The target is a putative bacterial hydrolase of the HAD superfamily.

Target sequence: MIKAVIFDMFETLVTLFEGRTYFGEHIAADVGADPTLFRREWHATEEARSTGKYTIEEGLEIVLKKMGLYSEENVRLAASKRKGSLDDTFSNIPDDTIALLEELKKRNIKIGLITNTFSDERDYIRRSLLFPYFDVALISYEQGIVKPDPEMFTRMTDALGLRADECLYVGDGGSRELYAAREAGMHPLQCTWFHDRGYEPHIPCPILDEFDHADHQSEVINFILS

Starting nanobody, numbered sequentially along the chain: EVQLLESGGGLVQPGGSLRLSCAASGRTDSIDSMGWFRQAPGKGREFVATIDWSSGSTYYGDSVKGRFTISRDNSKNTAYLQMNSLRAEDTAVYYCAAIAWADGSNGYKYLKSYWGQGTQVTVSS

Predicted starting complex, target first:
Amino acid sequence: MIKAVIFDMFETLVTLFEGRTYFGEHIAADVGADPTLFRREWHATEEARSTGKYTIEEGLEIVLKKMGLYSEENVRLAASKRKGSLDDTFSNIPDDTIALLEELKKRNIKIGLITNTFSDERDYIRRSLLFPYFDVALISYEQGIVKPDPEMFTRMTDALGLRADECLYVGDGGSRELYAAREAGMHPLQCTWFHDRGYEPHIPCPILDEFDHADHQSEVINFILS
Amino acid sequence: EVQLLESGGGLVQPGGSLRLSCAASGRTDSIDSMGWFRQAPGKGREFVATIDWSSGSTYYGDSVKGRFTISRDNSKNTAYLQMNSLRAEDTAVYYCAAIAWADGSNGYKYLKSYWGQGTQVTVSS
Repeated sequence: MIKAVIFDMFETLVTLFEGRTYFGEHIAADVGADPTLFRREWHATEEARSTGKYTIEEGLEIVLKKMGLYSEENVRLAASKRKGSLDDTFSNIPDDTIALLEELKKRNIKIGLITNTFSDERDYIRRSLLFPYFDVALISYEQGIVKPDPEMFTRMTDALGLRADECLYVGDGGSRELYAAREAGMHPLQCTWFHDRGYEPHIPCPILDEFDHADHQSEVINFILS
Repeated sequence: EVQLLESGGGLVQPGGSLRLSCAASGRTDSIDSMGWFRQAPGKGREFVATIDWSSGSTYYGDSVKGRFTISRDNSKNTAYLQMNSLRAEDTAVYYCAAIAWADGSNGYKYLKSYWGQGTQVTVSS
């Protein structure tokens, strides 16, 4: 019997491709950096940014100093444009996302969040209308670990007070999350309802035939009732 | 555990004001933020306002920005929502929500949400 649904945030409950997008290639363009070299250096700080060691601004400072492009203005510009993109994402939360979370509450199903996030994304998540829906939220920036680390999933079941086989895990498949959920003993469900939103080089996780799929948020309850 | 008790709801005419209170009890030293949501009949919950407990930073939903003010009194573990220029569409049950740190069995910490029972606000002529 499913007693909880555990969600990923991005490309599951909300999409970064709603409105303005701002990724590494856009940072590079704004600060006059080679986009390939910037992407490499930016990626090198990703673990530190995801686990709470660096804020977005600290990561920007480190990378831009290494590339000889540092200024307070460049850091402020890039951080500000990232926030603009996050404003668009969290101002346009899909009605179907809200309806799903309300339906789960109505059914007395617990709701969890496991998300790999950076400092600015953590801030937007915590102040969003979605956050109070989560009975338990595990944000990598606060936890010091990231998916697919098994400890993230163990922390979720411990905090919920449930067995893993009582949990449905819903995500688009990034960070090998569906495999990690299965290895933890949860029931993985791949969501594809934002699959057509990405563009090169930000293509979605491939459809993984070994997992059940849901093409619309309304389908999630079909996997609780079974 | 954190328990929340809302008060201050009632009947008011359009253009009027009300002040809601939400008193927290229990493990109140763990509170990270407090806020308000509302639910009109037949609708889902709508975000109203939130306040970060340590910094005092405030955030508002678009439908109430400029008319509602959230504040806090840390010494009383209480959040307040001052609602001015009330309109018929503000009629709803108003729920206090708190986000607080909880401890896991292996020493990790996580954020947990708590809800009050709700207080009715009715704006009618």

All structures and binding outcomes described here come from computation, not from measurement.

The first mutant has phenylalanine in place of Trp101, a CDR3 residue of the nanobody that rests against the target's Glu142. The mutation is predicted to weaken binding. No reliable bound arrangement emerges, but the smaller ring may cover too little of the surface that tryptophan reaches. The starting design remains the baseline.

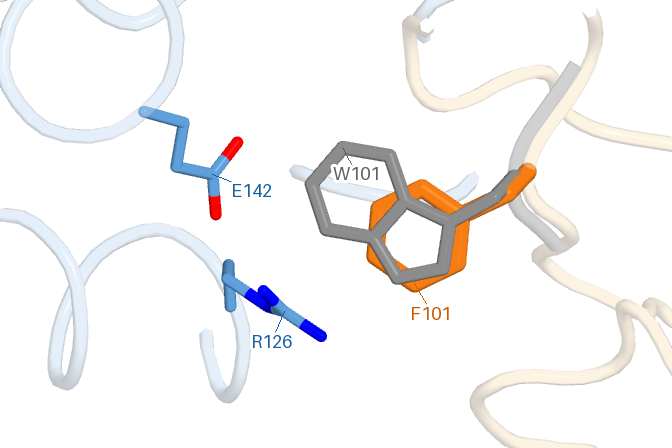
Phenylalanine in place of Trp101 near the target's Arg126 and Glu142, with the old side chain gray, the new one orange and target residues blue. Only one of the repeated predictions is pictured each time, with dashes for its possible hydrogen bonds; the text counts only contacts that most of the models share.

Also in CDR3, Ser105 hydrogen-bonds to the target's Asp158 through both backbone and side chain. Threonine in its place is predicted to be tolerated, with no clear gain, and the baseline stands. Threonine simply lies against Asp158, which suggests that the serine's hydrogen bonds are dispensable.

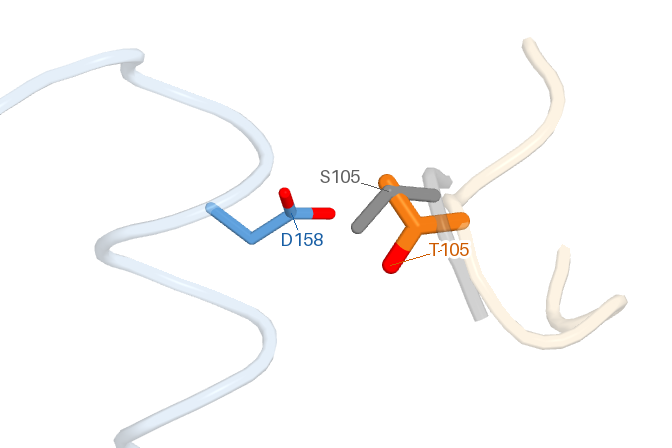
Threonine in place of Ser105, beside the target's Asp158.

A double mutant puts proline in place of Ser105 and aspartate in place of Ser113. The latter serine, also in CDR3, touches the target's Pro132 and hydrogen-bonds to the backbone of Phe131 and Phe134. The pair is predicted to be severely damaging and is dropped. The complex cannot be modelled with confidence. Proline restricts the loop, and aspartate may be repelled by backbone carbonyls, but this mutant cannot separate the effects.

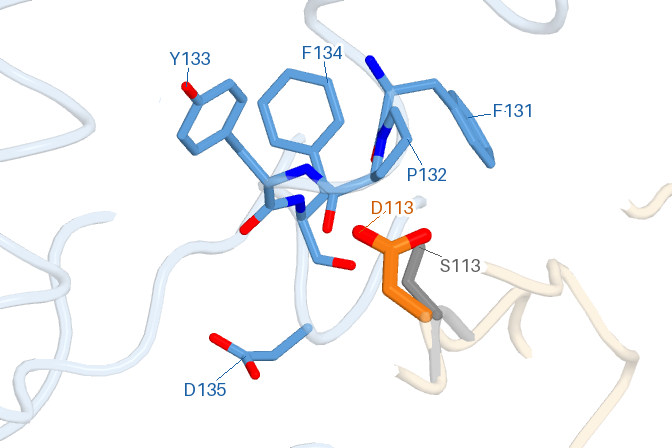
Aspartate in place of Ser113, overlaid on the baseline complex near target residues Phe131 to Asp135.

The nanobody's Tyr110, in CDR3, lies on the target's Val136, Leu138 and Ala159. With arginine in its place, binding is predicted to weaken sharply, so tyrosine stays. No convincing complex is obtained. These target side chains are all nonpolar, and probably suit an aromatic ring far better than a charge.

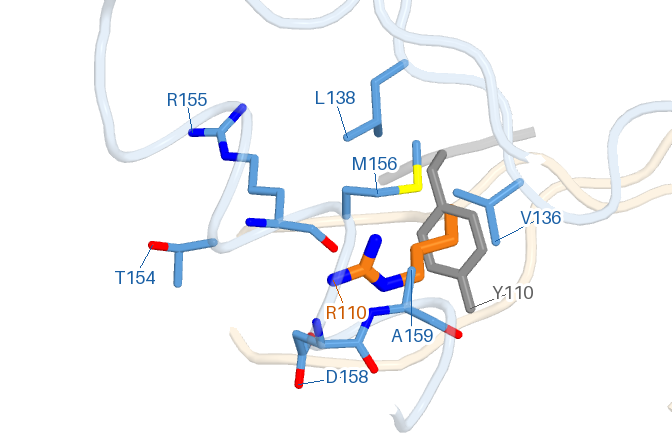
Arginine in place of Tyr110, overlaid on the baseline complex near the target's Val136, Leu138 and Ala159.

Proline in place of Ala97 alters the base of CDR3, where the alanine touches the target's Pro132. This mutation is predicted to be advantageous, and the mutant becomes the baseline. Proline keeps the contact, while the nanobody's Ile99 now also reaches Pro132 and its framework Arg45 meets the target's Glu102. The ring may add nonpolar surface and steady the start of the loop.

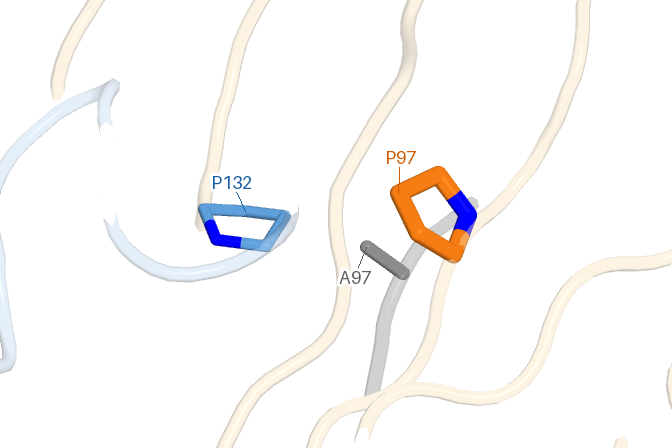
Proline in place of Ala97, next to the target's Pro132.

In CDR1, Asp32 forms a salt bridge with Arg126, on a target helix. Glutamine in place of Asp32 is predicted to leave binding about the same, and is not carried forward. It hydrogen-bonds to Arg126, while the nanobody loses its Arg45 contact with Glu102 and a hydrogen bond from Ser113 to the Pro132 backbone. The negative charge at position 32 appears to contribute little.

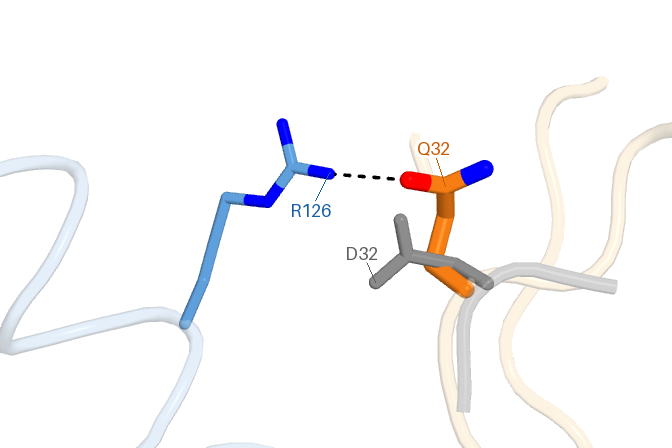
Glutamine in place of Asp32, with the target's Arg126.

The next mutant has glutamine in place of Trp101, the nanobody's ring against the target's Glu142. It is predicted to be damaging, and tryptophan is retained. Glutamine makes no lasting contact with the target. Taken with the phenylalanine result, this suggests that the position needs tryptophan's broad surface, which neither a smaller ring nor a polar chain supplies.

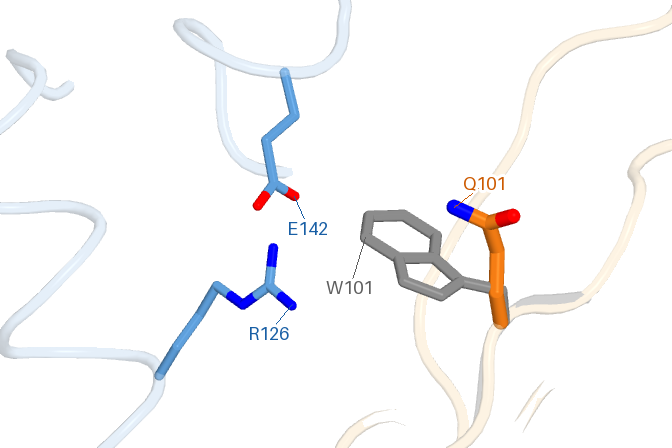
Glutamine in place of Trp101, near the target's Arg126 and Glu142.

Tyr59, in CDR2, lies along the target's Arg127 and hydrogen-bonds to it. Phenylalanine in its place removes just the hydroxyl. The change is predicted to be tolerated without benefit, leaving the baseline as it is. The new ring only grazes Arg127, so the tyrosine's interactions there seem to count for little.

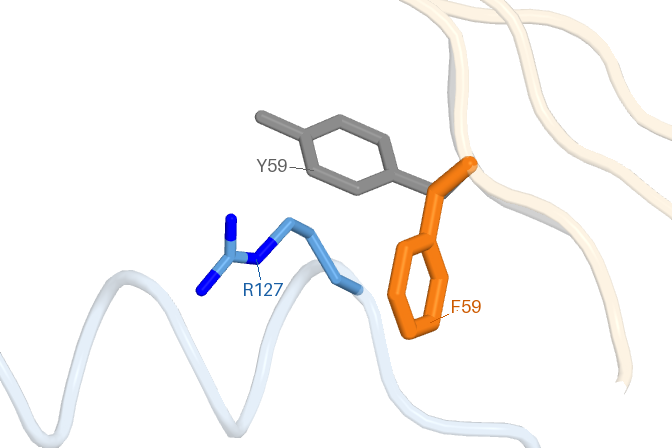
Phenylalanine in place of Tyr59 beside the target's Arg127, with the earlier nanobody overlaid on the mutant.

In the current baseline, the nanobody's Ser113 touches the target's Pro132 and hydrogen-bonds to the backbone of Pro132 and Phe134. Lysine in place of Ser113 is predicted to weaken binding and is set aside. It keeps the bond to Pro132 and engages Asp135, but comes close to the target's Lys105. The nanobody's Phe47 gains contact with Pro132 and Tyr133, whereas Pro97 and Arg45 lose their partners. Charge repulsion and extra bulk probably shift the fit.

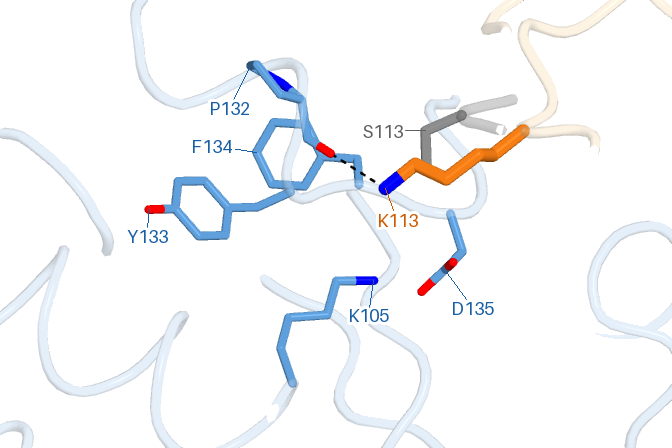
Lysine in place of Ser113, with the target's Lys105 and Pro132 to Asp135.

Lysine in place of Tyr110 changes the CDR3 ring that now rests on the target's Val136 and Ala159. A large loss of binding is predicted, and the baseline is unchanged. As with arginine, the nanobody finds no dependable placement. Both results suggest that this nonpolar patch is poorly served by a flexible, positively charged chain.

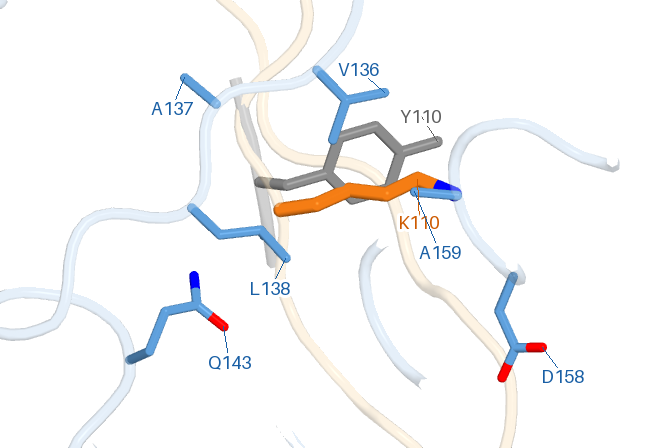
Lysine in place of Tyr110, near the target's Val136, Leu138 and Ala159.

Another mutant combines valine in place of Tyr59, the nanobody's contact with Arg127, and glutamate in place of Tyr108. This CDR3 tyrosine lies against the target's Arg155 and Asp158, hydrogen-bonding to Asp158 and to the backbone of Arg155 and Ala159. Together the mutations are predicted to be very damaging, and neither is kept. The bound arrangement is uncertain. Losing the ring and bringing a negative charge toward Asp158 could be costly, but a contribution from valine cannot be excluded.

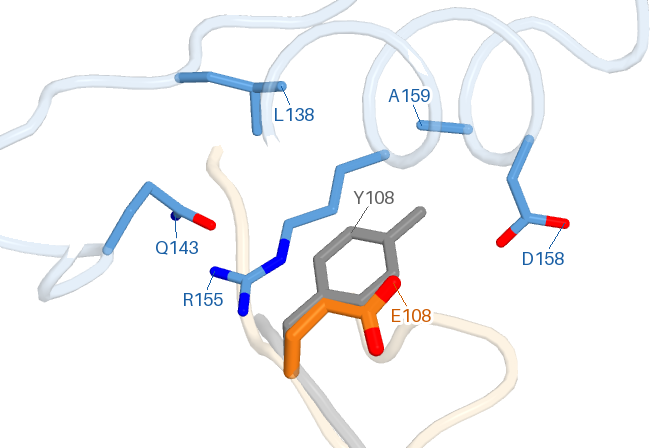
Glutamate in place of Tyr108, near the target's Arg155, Asp158 and Ala159.

Proline in place of Ser105, the nanobody's hydrogen-bonding partner for Asp158, now appears alone. It is predicted to weaken binding greatly and is discarded. Again no trustworthy complex results, so proline could by itself account for the earlier double mutant, leaving the effect of aspartate at 113 unknown. Since threonine is tolerated without the serine's hydrogen bonds, the likelier cause is proline's constraint on the shape of CDR3.

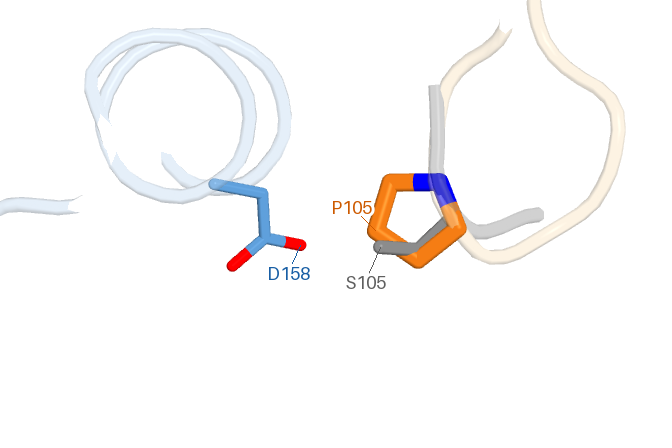
Proline in place of Ser105, beside the target's Asp158.

Two CDR3 mutations come together next: threonine in place of Ile99 and arginine in place of Leu111. The isoleucine touches the target's Phe131 and Pro132. The leucine lies against Arg126 and Phe131, and its backbone pairs with Ala137 on a target strand. This mutant is predicted to strengthen binding greatly and becomes the baseline. Threonine retains contact with Phe131. Arginine preserves the leucine's contacts and adds a salt bridge to Glu142, despite approaching the target's Arg122 and Arg126. The nanobody's Asp52, in CDR2, also gains a salt bridge to Arg126. The new charge pairs plausibly outweigh the repulsion, though neither mutation can be credited alone.

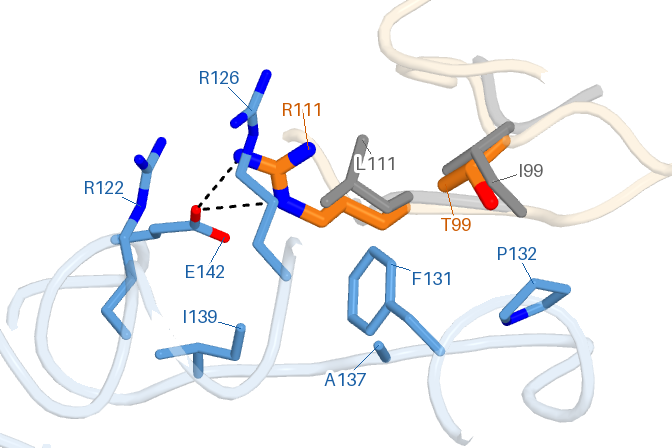
Arginine in place of Leu111 and threonine in place of Ile99, with the target's Arg122, Arg126, Phe131, Ala137 and Glu142.

Arginine in place of Tyr59 alters the CDR2 residue that lies along the target's Arg127 and hydrogen-bonds to it. The prediction is that it strengthens binding, and it joins the baseline. The new side chain hydrogen-bonds to the backbone of Arg127. Its length probably lets it reach the carbonyl oxygen, a good partner for arginine even though the residue bearing it is also positive.

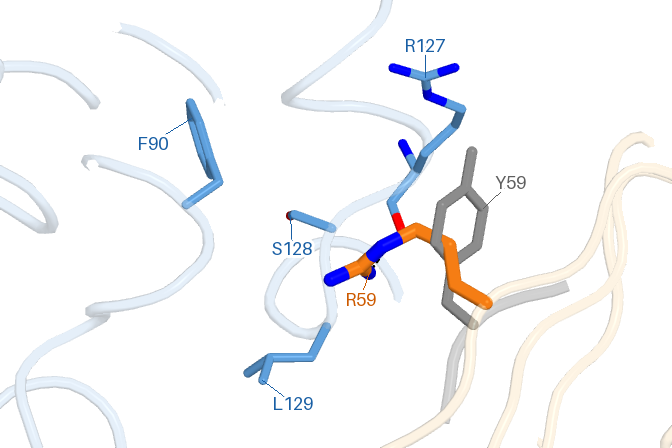
Arginine in place of Tyr59, near the target's Arg127, Ser128 and Leu129.

The nanobody's Thr99 rests against the target's Phe131. Aspartate in its place is predicted to be strongly damaging, so threonine remains. Aspartate still touches Phe131, and the nanobody's Asp32 and Arg45 gain backbone hydrogen bonds with Arg126 and Glu102. However, Tyr108 no longer lies against Asp158, and Ser113 loses its bond to the Phe131 backbone. A carboxylate is probably costly to shield from water beside this ring, where uncharged isoleucine and threonine both fit.

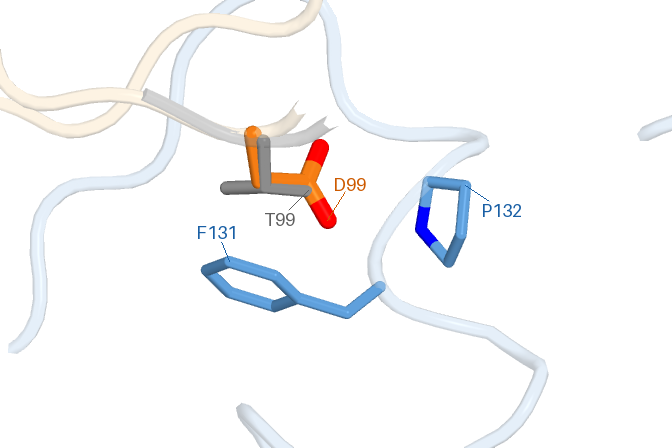
Aspartate in place of Thr99, with the target's Phe131 and Pro132.

Leucine in place of Asp32 removes the CDR1 partner in a salt bridge with the target's Arg126. It is predicted to be tolerated, with no advantage, and is not adopted. Leucine has no persistent target contact. Elsewhere, the nanobody's Tyr110 gains contact with Leu138, Arg45 hydrogen-bonds to Glu102, and framework Phe37 loses Leu129. As with glutamine, the salt bridge seems expendable.

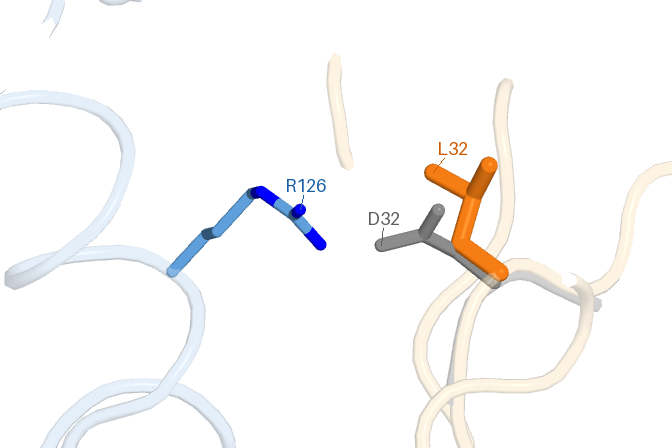
Leucine in place of Asp32, near the target's Arg126.

The best design overall has arginine in place of Tyr59, proline in place of Ala97, threonine in place of Ile99 and arginine in place of Leu111. Its interface is modelled with confidence, and it is predicted to bind far more strongly than the starting nanobody.

Final sequence: EVQLLESGGGLVQPGGSLRLSCAASGRTDSIDSMGWFRQAPGKGREFVATIDWSSGSTRYGDSVKGRFTISRDNSKNTAYLQMNSLRAEDTAVYYCPATAWADGSNGYKYRKSYWGQGTQVTVSS

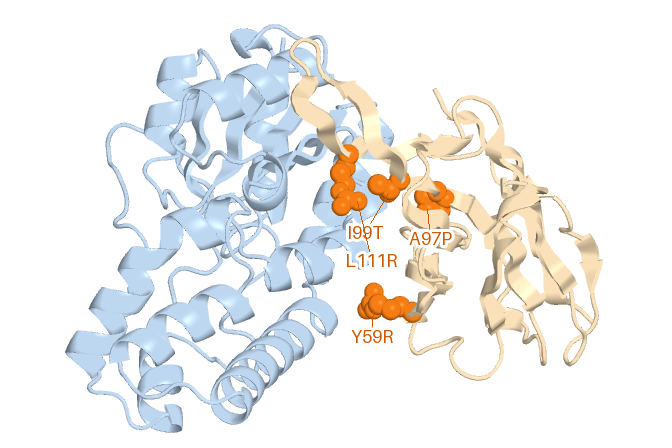
The whole final complex, with the target pale blue, the nanobody pale orange and the side chains that differ from the start as orange spheres.

The predictions favor an interface carried mainly by CDR3, with tryptophan at 101 against the target's Glu142 and tyrosine at 110 over Val136 and Ala159. Around the target's Phe131 and Pro132, they favor compact, uncharged side chains: proline at 97, threonine at 99 and serine at 113. Framework Phe37, Phe47 and Trp115 cover Leu129 and Pro132, although their importance is untested.

Arginine is favored where it finds an oxygen partner: at 59, the target's Arg127 backbone, and at 111, Glu142, the latter supported only in combination with Thr99. Tyr108 is worth keeping beside Asp158, though it is never changed alone. Position 32 is permissive, and 105 accepts serine or threonine. The predictions argue against a smaller residue at 101, positive charge at 110 or 113, negative charge at 99 and proline at 105.